# A Minibinder at the Surface of a DUF2891 Protein

The target was a DUF2891 domain-containing protein from Pseudomonadota. Its site spanned helices and adjoining loops, where hydrophobic side chains lay among histidines and charged residues. The binder was a miniprotein of 64 residues.

Target sequence: MTTHYPDDAAIERLARGLIERSLPKSVWTHAAHFGAALWLLRAHGLSETTRRMPSIIRAYNEATATPNTDDSGYHETITLASLRAADALLAARPGAPLHEILDELMATTMGRPDWLLAHWSKAVLFSVAARRGWVEPDLAPFQP

Starting binder sequence: MKSLLEEFLEKLNEKERDEFLAFMLYNGYSPNIDDEEFEEVFYMFYNYQKTERSYFLKIFKRVL

Predicted structure:
Amino acid sequence: MTTHYPDDAAIERLARGLIERSLPKSVWTHAAHFGAALWLLRAHGLSETTRRMPSIIRAYNEATATPNTDDSGYHETITLASLRAADALLAARPGAPLHEILDELMATTMGRPDWLLAHWSKAVLFSVAARRGWVEPDLAPFQP
Amino acid sequence: MKSLLEEFLEKLNEKERDEFLAFMLYNGYSPNIDDEEFEEVFYMFYNYQKTERSYFLKIFKRVL
């Protein structure tokens, strides 16, 4: 089993580094994306995290030379889908350490960058519309 | 004139292409990157595979 972060203090430092735009892009990995999401979701709940995350990610992208355009940077459908899935896992594990939830998550298909392609075709997920806002999955229902 | 991204993708099977393209998307890269951008994302992907998922490393042996 792969250990991504040693404790929840490390996940808190990760999330604060994202928010403060001090996190190096080299460590803003797939695991880090979920780790920061889990921390924010536990701290603020799904509604507030969903409201805040777009600006947090956009600001981080700007600070790390990742332009937010119609074909690069912030992607709303991926972000919202990821938050909803991470929140469902948190709800299933009340009180569990975030670093343990993250290790569990990363051991599933969600640990692959292509996990959302089970629900959205490439044509839809890679579209400008999906980057700009939520689009419904075209291949299979996305259930959270 | 094929880009480096196009040349790399041609060496992959469909599942491997999906993973690399999804990795690019997750990291804020468009599918229309230039060769300099490709070299950056290729290195990020290699390090991701080395540290977080090792099964894709066989492909680097095959394509490098």

All structures and binding outcomes described here were computed, and none was measured. Every substitution was in the binder, and each variant was built on the running best and compared with it.

## Helix 2 and the binder's loops

The first variant combined Leu21Tyr in helix 2, Gly28Tyr in the following loop and Tyr55Phe in helix 4. Leu21 had rested against target Phe126, Gly28 had formed a backbone-to-backbone hydrogen bond with target Gly73, and Tyr55 had grazed target Arg112. The variant was predicted to underperform the running best. It could not be placed reliably on the target, and the loss could not be assigned to any single substitution.

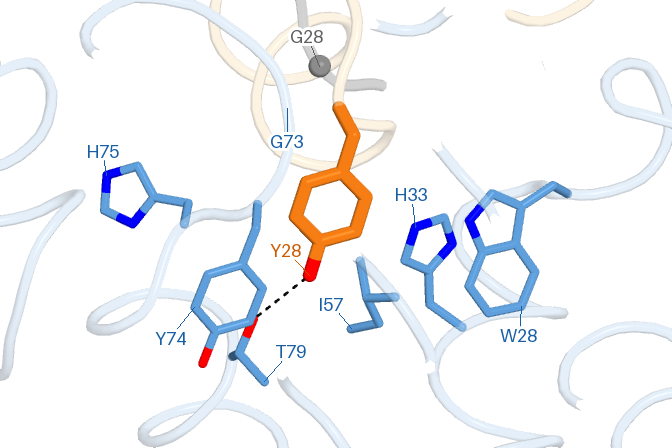
Gly28Tyr near target Trp28, Gly73 and His75, with the old residue in gray, the new side chain in orange and target residues in blue. Throughout, dashed lines are the polar contacts of just the one model drawn; the text follows the consensus of the predictions, so the two can differ.

Glu19Asp shortened a helix 2 side chain that had formed a salt bridge with target Arg112. The computed verdict on binding was unfavorable. No dependable arrangement of the complex emerged. Since aspartate kept the charge, the loss of reach may have been responsible.

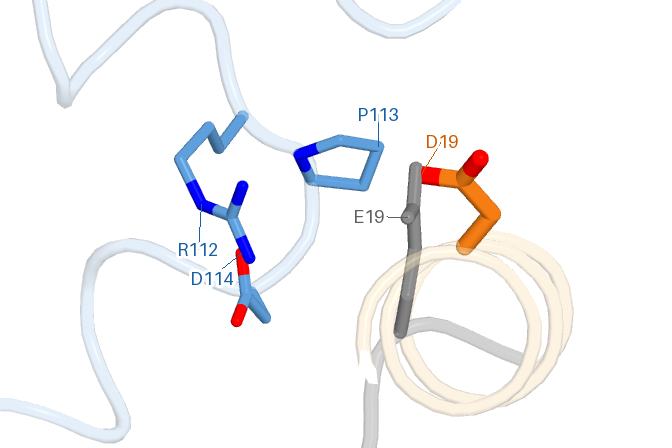
Glu19Asp beside target Arg112, Pro113 and Asp114.

Tyr29Phe removed the hydroxyl from a loop residue that had only brushed target Lys25 and Asp71. The predicted effect on binding was neutral. The phenylalanine ring lay against target Lys25, and the hydroxyl appeared dispensable, but the substitution was not kept.

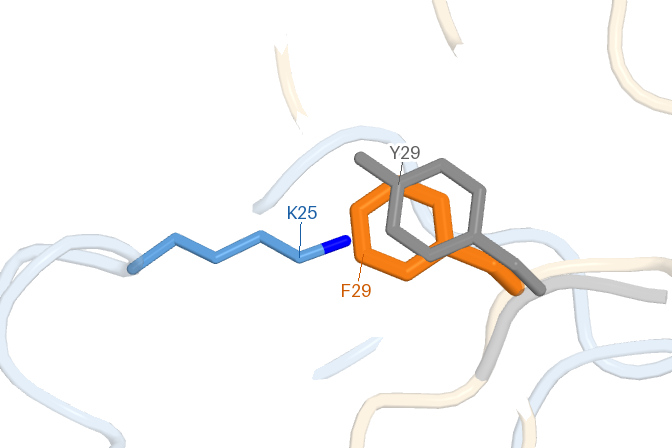
Tyr29Phe with target Lys25.

Leu25Gly removed a helix 2 side chain nestled among target His75, Ile78, Leu125 and Phe126. In the prediction, the binder fell short of the running best. Its placement was uncertain, but glycine probably left a hydrophobic hollow unfilled and may also have loosened the helix.

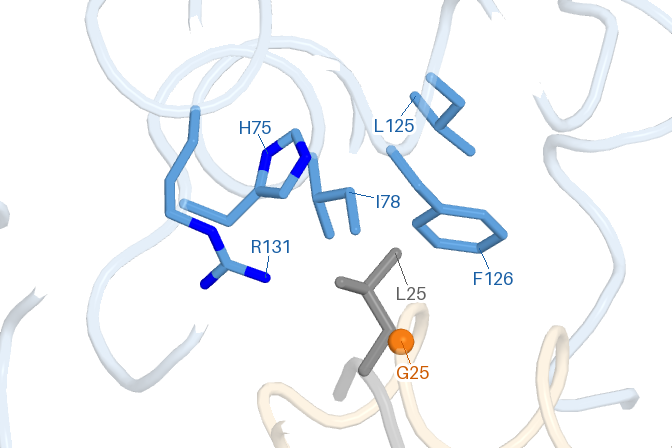
Leu25Gly among target His75, Ile78, Leu125 and Phe126.

Glu19Lys reversed the charge of the residue that had paired with target Arg112. The substitution was evaluated as unfavorable for modelled binding. No trustworthy contacts were available, although repulsion between the lysine and that arginine was a plausible cause.

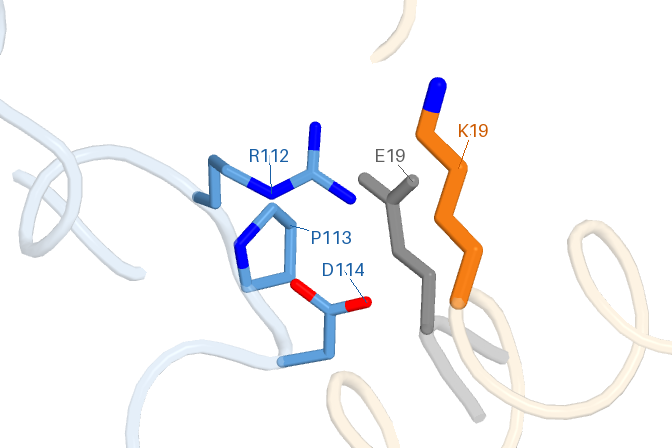
Glu19Lys near target Arg112, Pro113 and Asp114.

The loop substitutions Ser30Glu and Glu52Gln came together with Arg53Lys in helix 4. Ser30 had touched target Asp71, Glu52 had touched target His4, and Arg53 had stood near the similarly charged target Arg112. Their joint effect on binding was predicted to be negative, and the binder's position was unresolved. A glutamate beside target Asp71 might have been repelled, but that change was not tested alone.

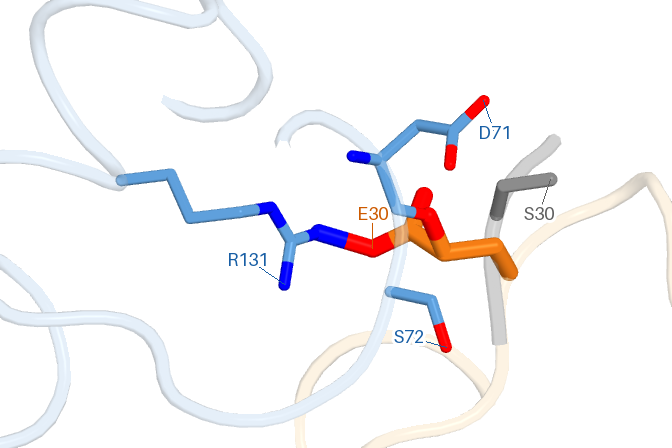
Ser30Glu with target Asp71, Ser72 and Arg131.

Glu19Arg put an arginine in place of the salt-bridge partner of target Arg112. This binder was expected to underperform the running best, which remained the starting design. It had no convincing bound geometry. As with lysine, a positive charge facing the target's arginine seemed a poor match.

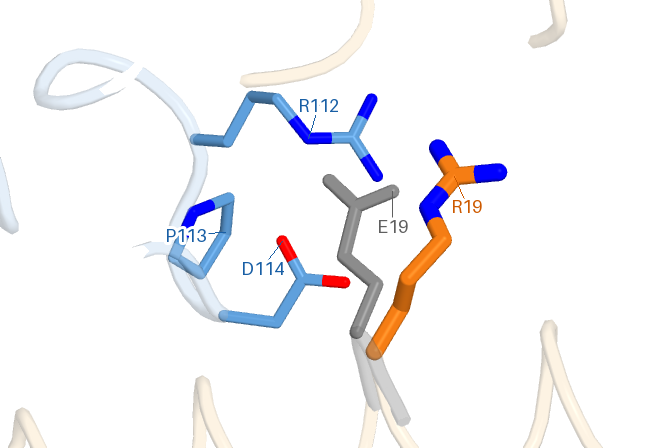
Glu19Arg alongside target Arg112, Pro113 and Asp114.

## The middle and end of helix 2

Ala22Met lengthened a small helix 2 side chain that had touched target Pro113 and Asp114. The prediction for binding was favorable, and the variant became the running best. Methionine kept those contacts and extended to target Leu117 and Leu125, while binder Leu21 lost its close contact with target Phe126. The flexible side chain probably covered hydrophobic surface that alanine could not reach.

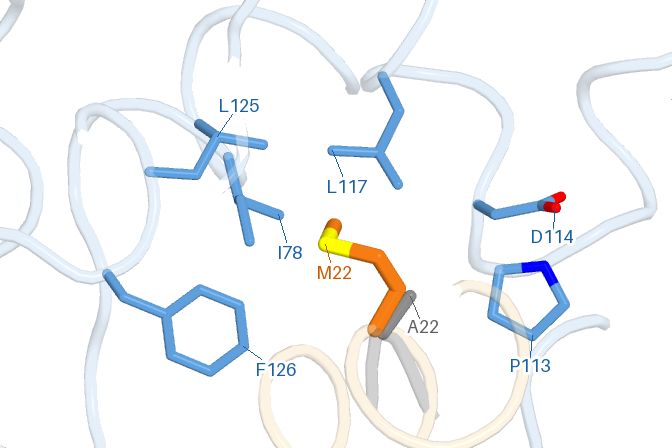
Ala22Met among target Pro113, Asp114, Leu117 and Leu125.

Gly28Tyr, now made alone, replaced the loop glycine whose backbone had bonded to that of target Gly73. The computed effect on binding was strongly negative, and no reliable complex was obtained. The close approach of the backbones may have left no room for a ring, or the loop may have needed a conformation that glycine adopts most easily.

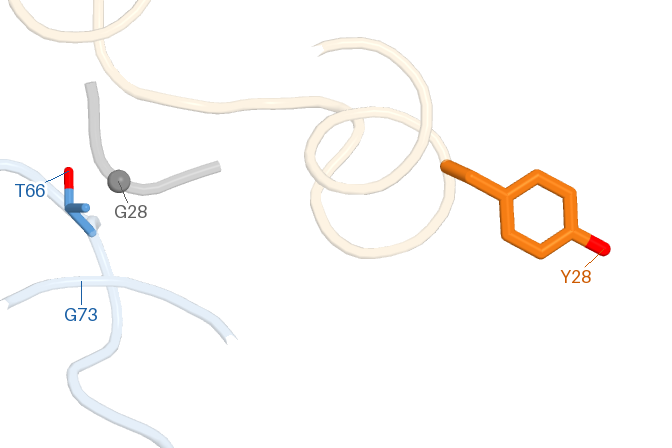
Gly28Tyr, laid onto the earlier design's pose, near target Thr66 and Gly73.

Asn27His altered the end of helix 2, where asparagine had made only glancing contact with target Lys25, Trp28, His33 and Thr66. The binder was predicted to outperform the running best and took its place. Histidine formed a hydrogen bond to the backbone of target Trp28, suggesting that a defined polar contact served better than loose proximity.

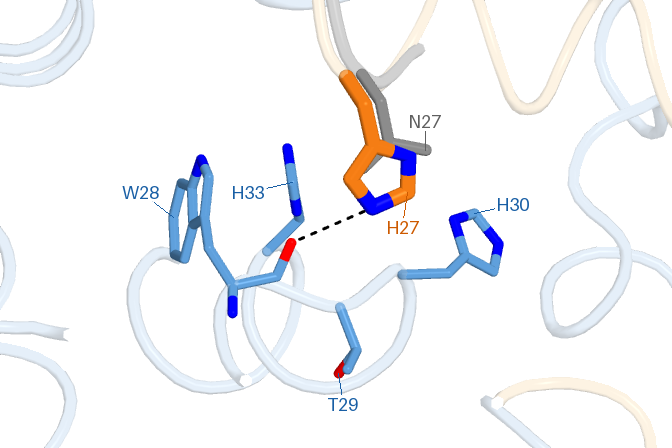
Asn27His beside target Trp28, Thr29, His30 and His33.

Met22Ile introduced a branched side chain where methionine by then touched target Pro113, Asp114, Leu117, Leu125 and Phe126. The call on predicted binding was unfavorable. Isoleucine kept the other contacts but missed target Leu125, and binder Glu19 no longer lay against target Pro113. Hydrophobic character apparently had to be matched by sufficient length.

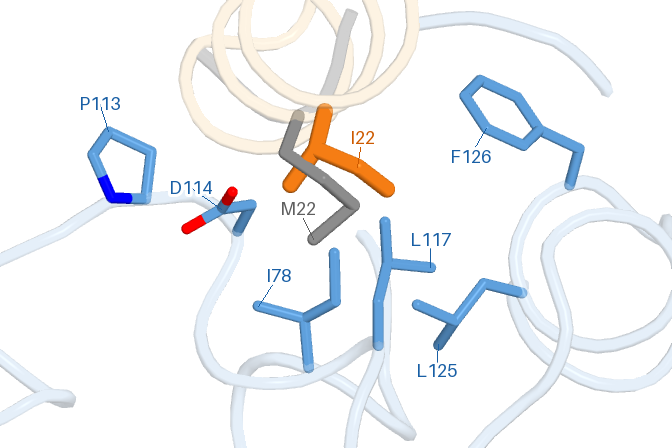
Met22Ile with target Pro113, Leu117, Leu125 and Phe126.

Met22Trp exchanged the same methionine, with its contacts around target Leu117 and Leu125, for an indole ring. The modelled effect on binding was large and negative, so methionine stayed. The variant found no well-defined position on the target, possibly because the rigid ring was too broad for the space.

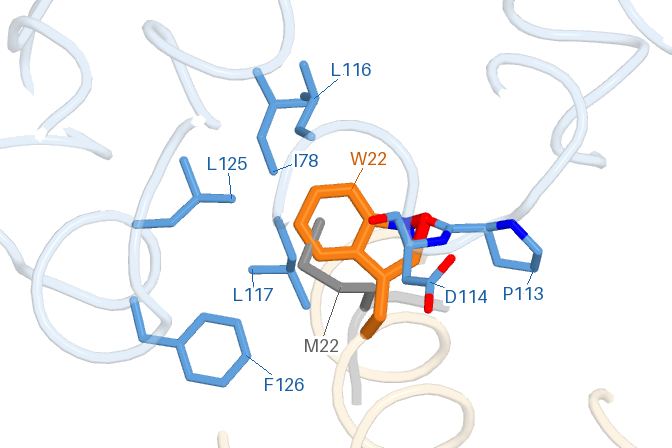
Met22Trp among target Ile78, Pro113, Leu117, Leu125 and Phe126.

Tyr26Thr replaced a helix 2 residue that had lain against target His30, Ile78, Pro113 and Trp115 and hydrogen-bonded to target Ser82 and Trp115. The binder was computed to underperform the running best. Threonine touched target Ile78 and made a backbone hydrogen bond to target His33, while binder Met22 lost contact with target Pro113. With nothing else changed, the smaller residue probably could not make up for the tyrosine's packing and polar contacts.

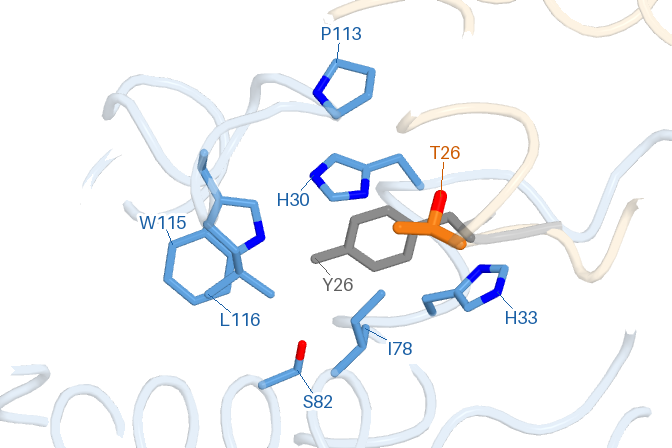
Tyr26Thr near target His30, His33, Ile78, Ser82 and Trp115.

## Helix 3 and its flanking loops

Met44Arg in helix 3 was combined with the loop substitutions Asn32Lys and Thr51Asp. Met44 had leaned on target Lys25, Asn32 had skimmed target Asp71, and Thr51 had lacked a consistent partner. The predicted outcome was favorable, and all three were carried forward.

Arg44 hydrogen-bonded to the backbone of target Lys25 and Trp28 and still lay against that lysine despite their like charges. Binder Lys32 remained marginal, Asp51 made no lasting contact, and His27 lost its bond to target Trp28 in this model. Arginine is a good donor to backbone carbonyls, which offered a possible explanation, but its contribution was not isolated.

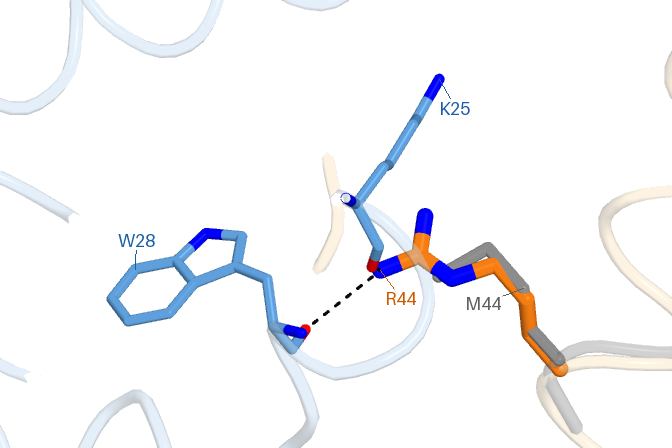
Met44Arg beside target Lys25 and Trp28.

Tyr48Glu placed an acid in helix 3 where a ring had rested on target Pro113. The expected effect on binding was positive, and the variant became the running best. Glutamate touched target Thr29 and hydrogen-bonded to the backbone of target His30, while binder Glu19 came against the similarly charged target Asp114. The gain probably arose from a carboxylate satisfying a backbone amide.

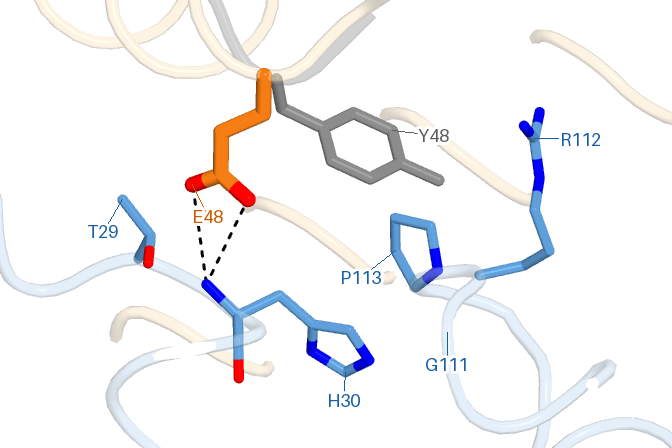
Tyr48Glu with target Thr29, His30, Arg112 and Pro113.

## The helix 2 face and the periphery

Leu21Lys put a charge on a helix 2 residue that by then made only faint contact with target Phe126. The binder was predicted to underperform the running best by a wide margin. Lysine did lie against that phenylalanine, so the contacts did not explain the loss. Leucine may have supported the binder's own fold, or a charge may have been costly in nonpolar surroundings.

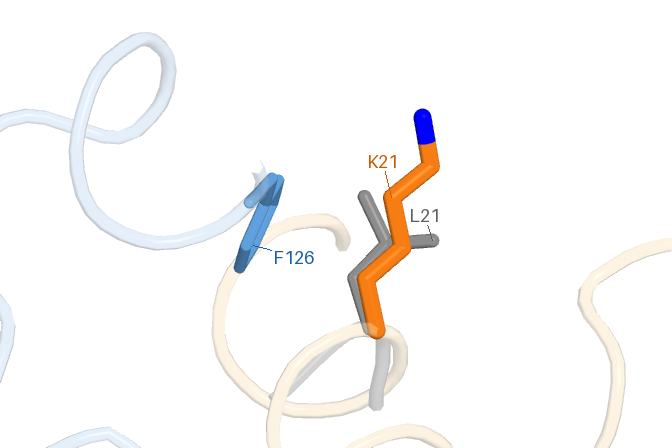
Leu21Lys next to target Phe126.

Glu19Leu and Tyr26Ser in helix 2 were joined by Leu57Asp in helix 4. Glu19 had paired with target Arg112 and touched target Asp114. Tyr26 had contacted target His30, His33 and Ile78 and bonded to target Ser82, whereas Leu57 had no regular target contact. The computed verdict was neutral, and the running best stood.

Leu19 lay along target Arg112, Pro113 and Asp114, Ser26 made a backbone hydrogen bond to target His33, and Asp57 remained unengaged. Binder His27 gained contact with target His30, Met22 lost target Pro113, and Lys15 was no longer close to target Arg112. Leucine's packing and the relief of like-charge pairs may have offset the missing tyrosine and salt bridge.

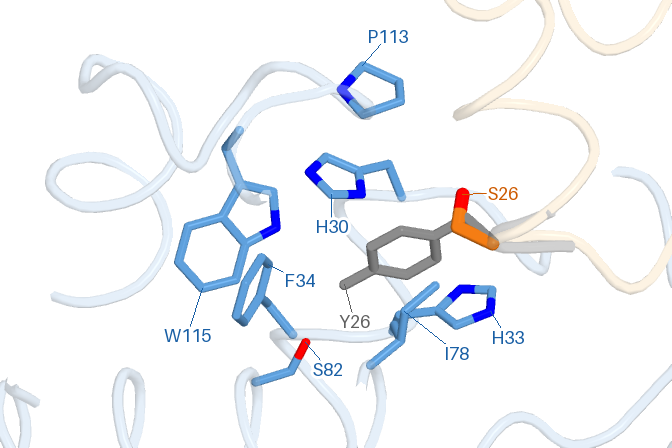
Tyr26Ser among target His30, His33, Ile78 and Ser82.

Glu19Leu and Tyr26Ser, again replacing the partners of target Arg112 and Ser82, were combined with Glu52Val at a loop position that had grazed target Arg112. The predicted effect on binding was neutral, and the substitutions were not adopted. Leu19 touched target Pro113 and Asp114, Ser26 made the same backbone bond, and Val52 had no stable partner. Binder Gln49 met target Pro113 as Met22 left it, and binder Lys15 lost both its salt bridge with target Asp114 and its proximity to target Arg112. Gains and losses seemed to cancel, although their shares could not be separated.

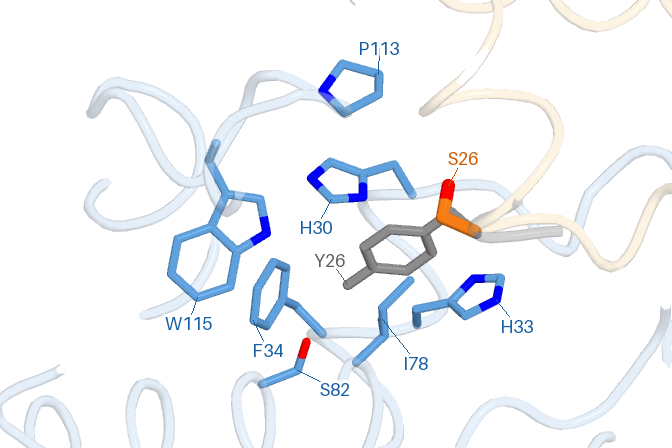
Tyr26Ser with target His33, Phe34, Ile78, Pro113 and Trp115.

## The assembled interface

The best design overall carried Ala22Met, Asn27His, Asn32Lys, Met44Arg, Tyr48Glu and Thr51Asp. It was predicted to bind far better than the starting design. Its interface was modelled with confidence and again included the hydrogen bond from binder His27 to the backbone of target Trp28.

Final binder sequence: MKSLLEEFLEKLNEKERDEFLMFMLYHGYSPKIDDEEFEEVFYRFYNEQKDERSYFLKIFKRVL

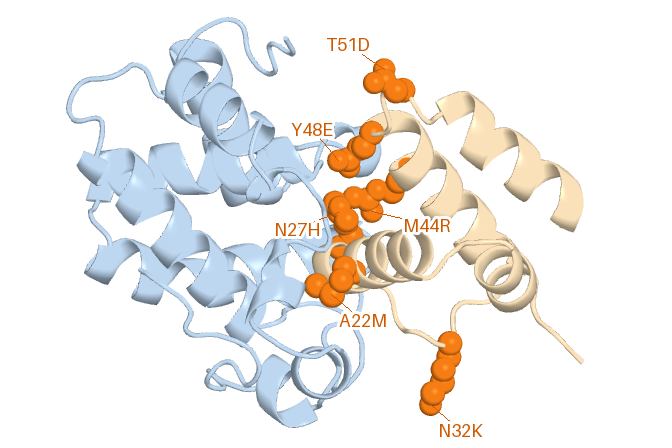
The whole final complex, with the target in pale blue, the binder in pale orange and side chains that differ from the start as orange spheres.

The predictions favored a hydrophobic face on binder helix 2, with a long, flexible methionine at position 22 and leucine at 25 meeting target Leu125 and Phe126. Around this face, they favored hydrogen bonds to the target's backbone from histidine at 27, glycine at 28 and glutamate at 48. Arginine at 44 fitted that pattern, although it was tested only in combination. Binder Lys15, Asp18 and Glu40 added salt bridges to target Asp114, Lys122 and Lys25, respectively, but were never varied.

Binder Glu19 and Tyr26 were each preferred to the single replacements tried, yet leucine and serine were tolerated there together in combined variants. The changes the predictions disfavored were a positive charge or shorter acid at 19, lysine at 21, a shorter branched or very bulky side chain at 22, loss of the side chain at 25, an uncompensated small residue at 26, and a large ring in place of glycine at 28.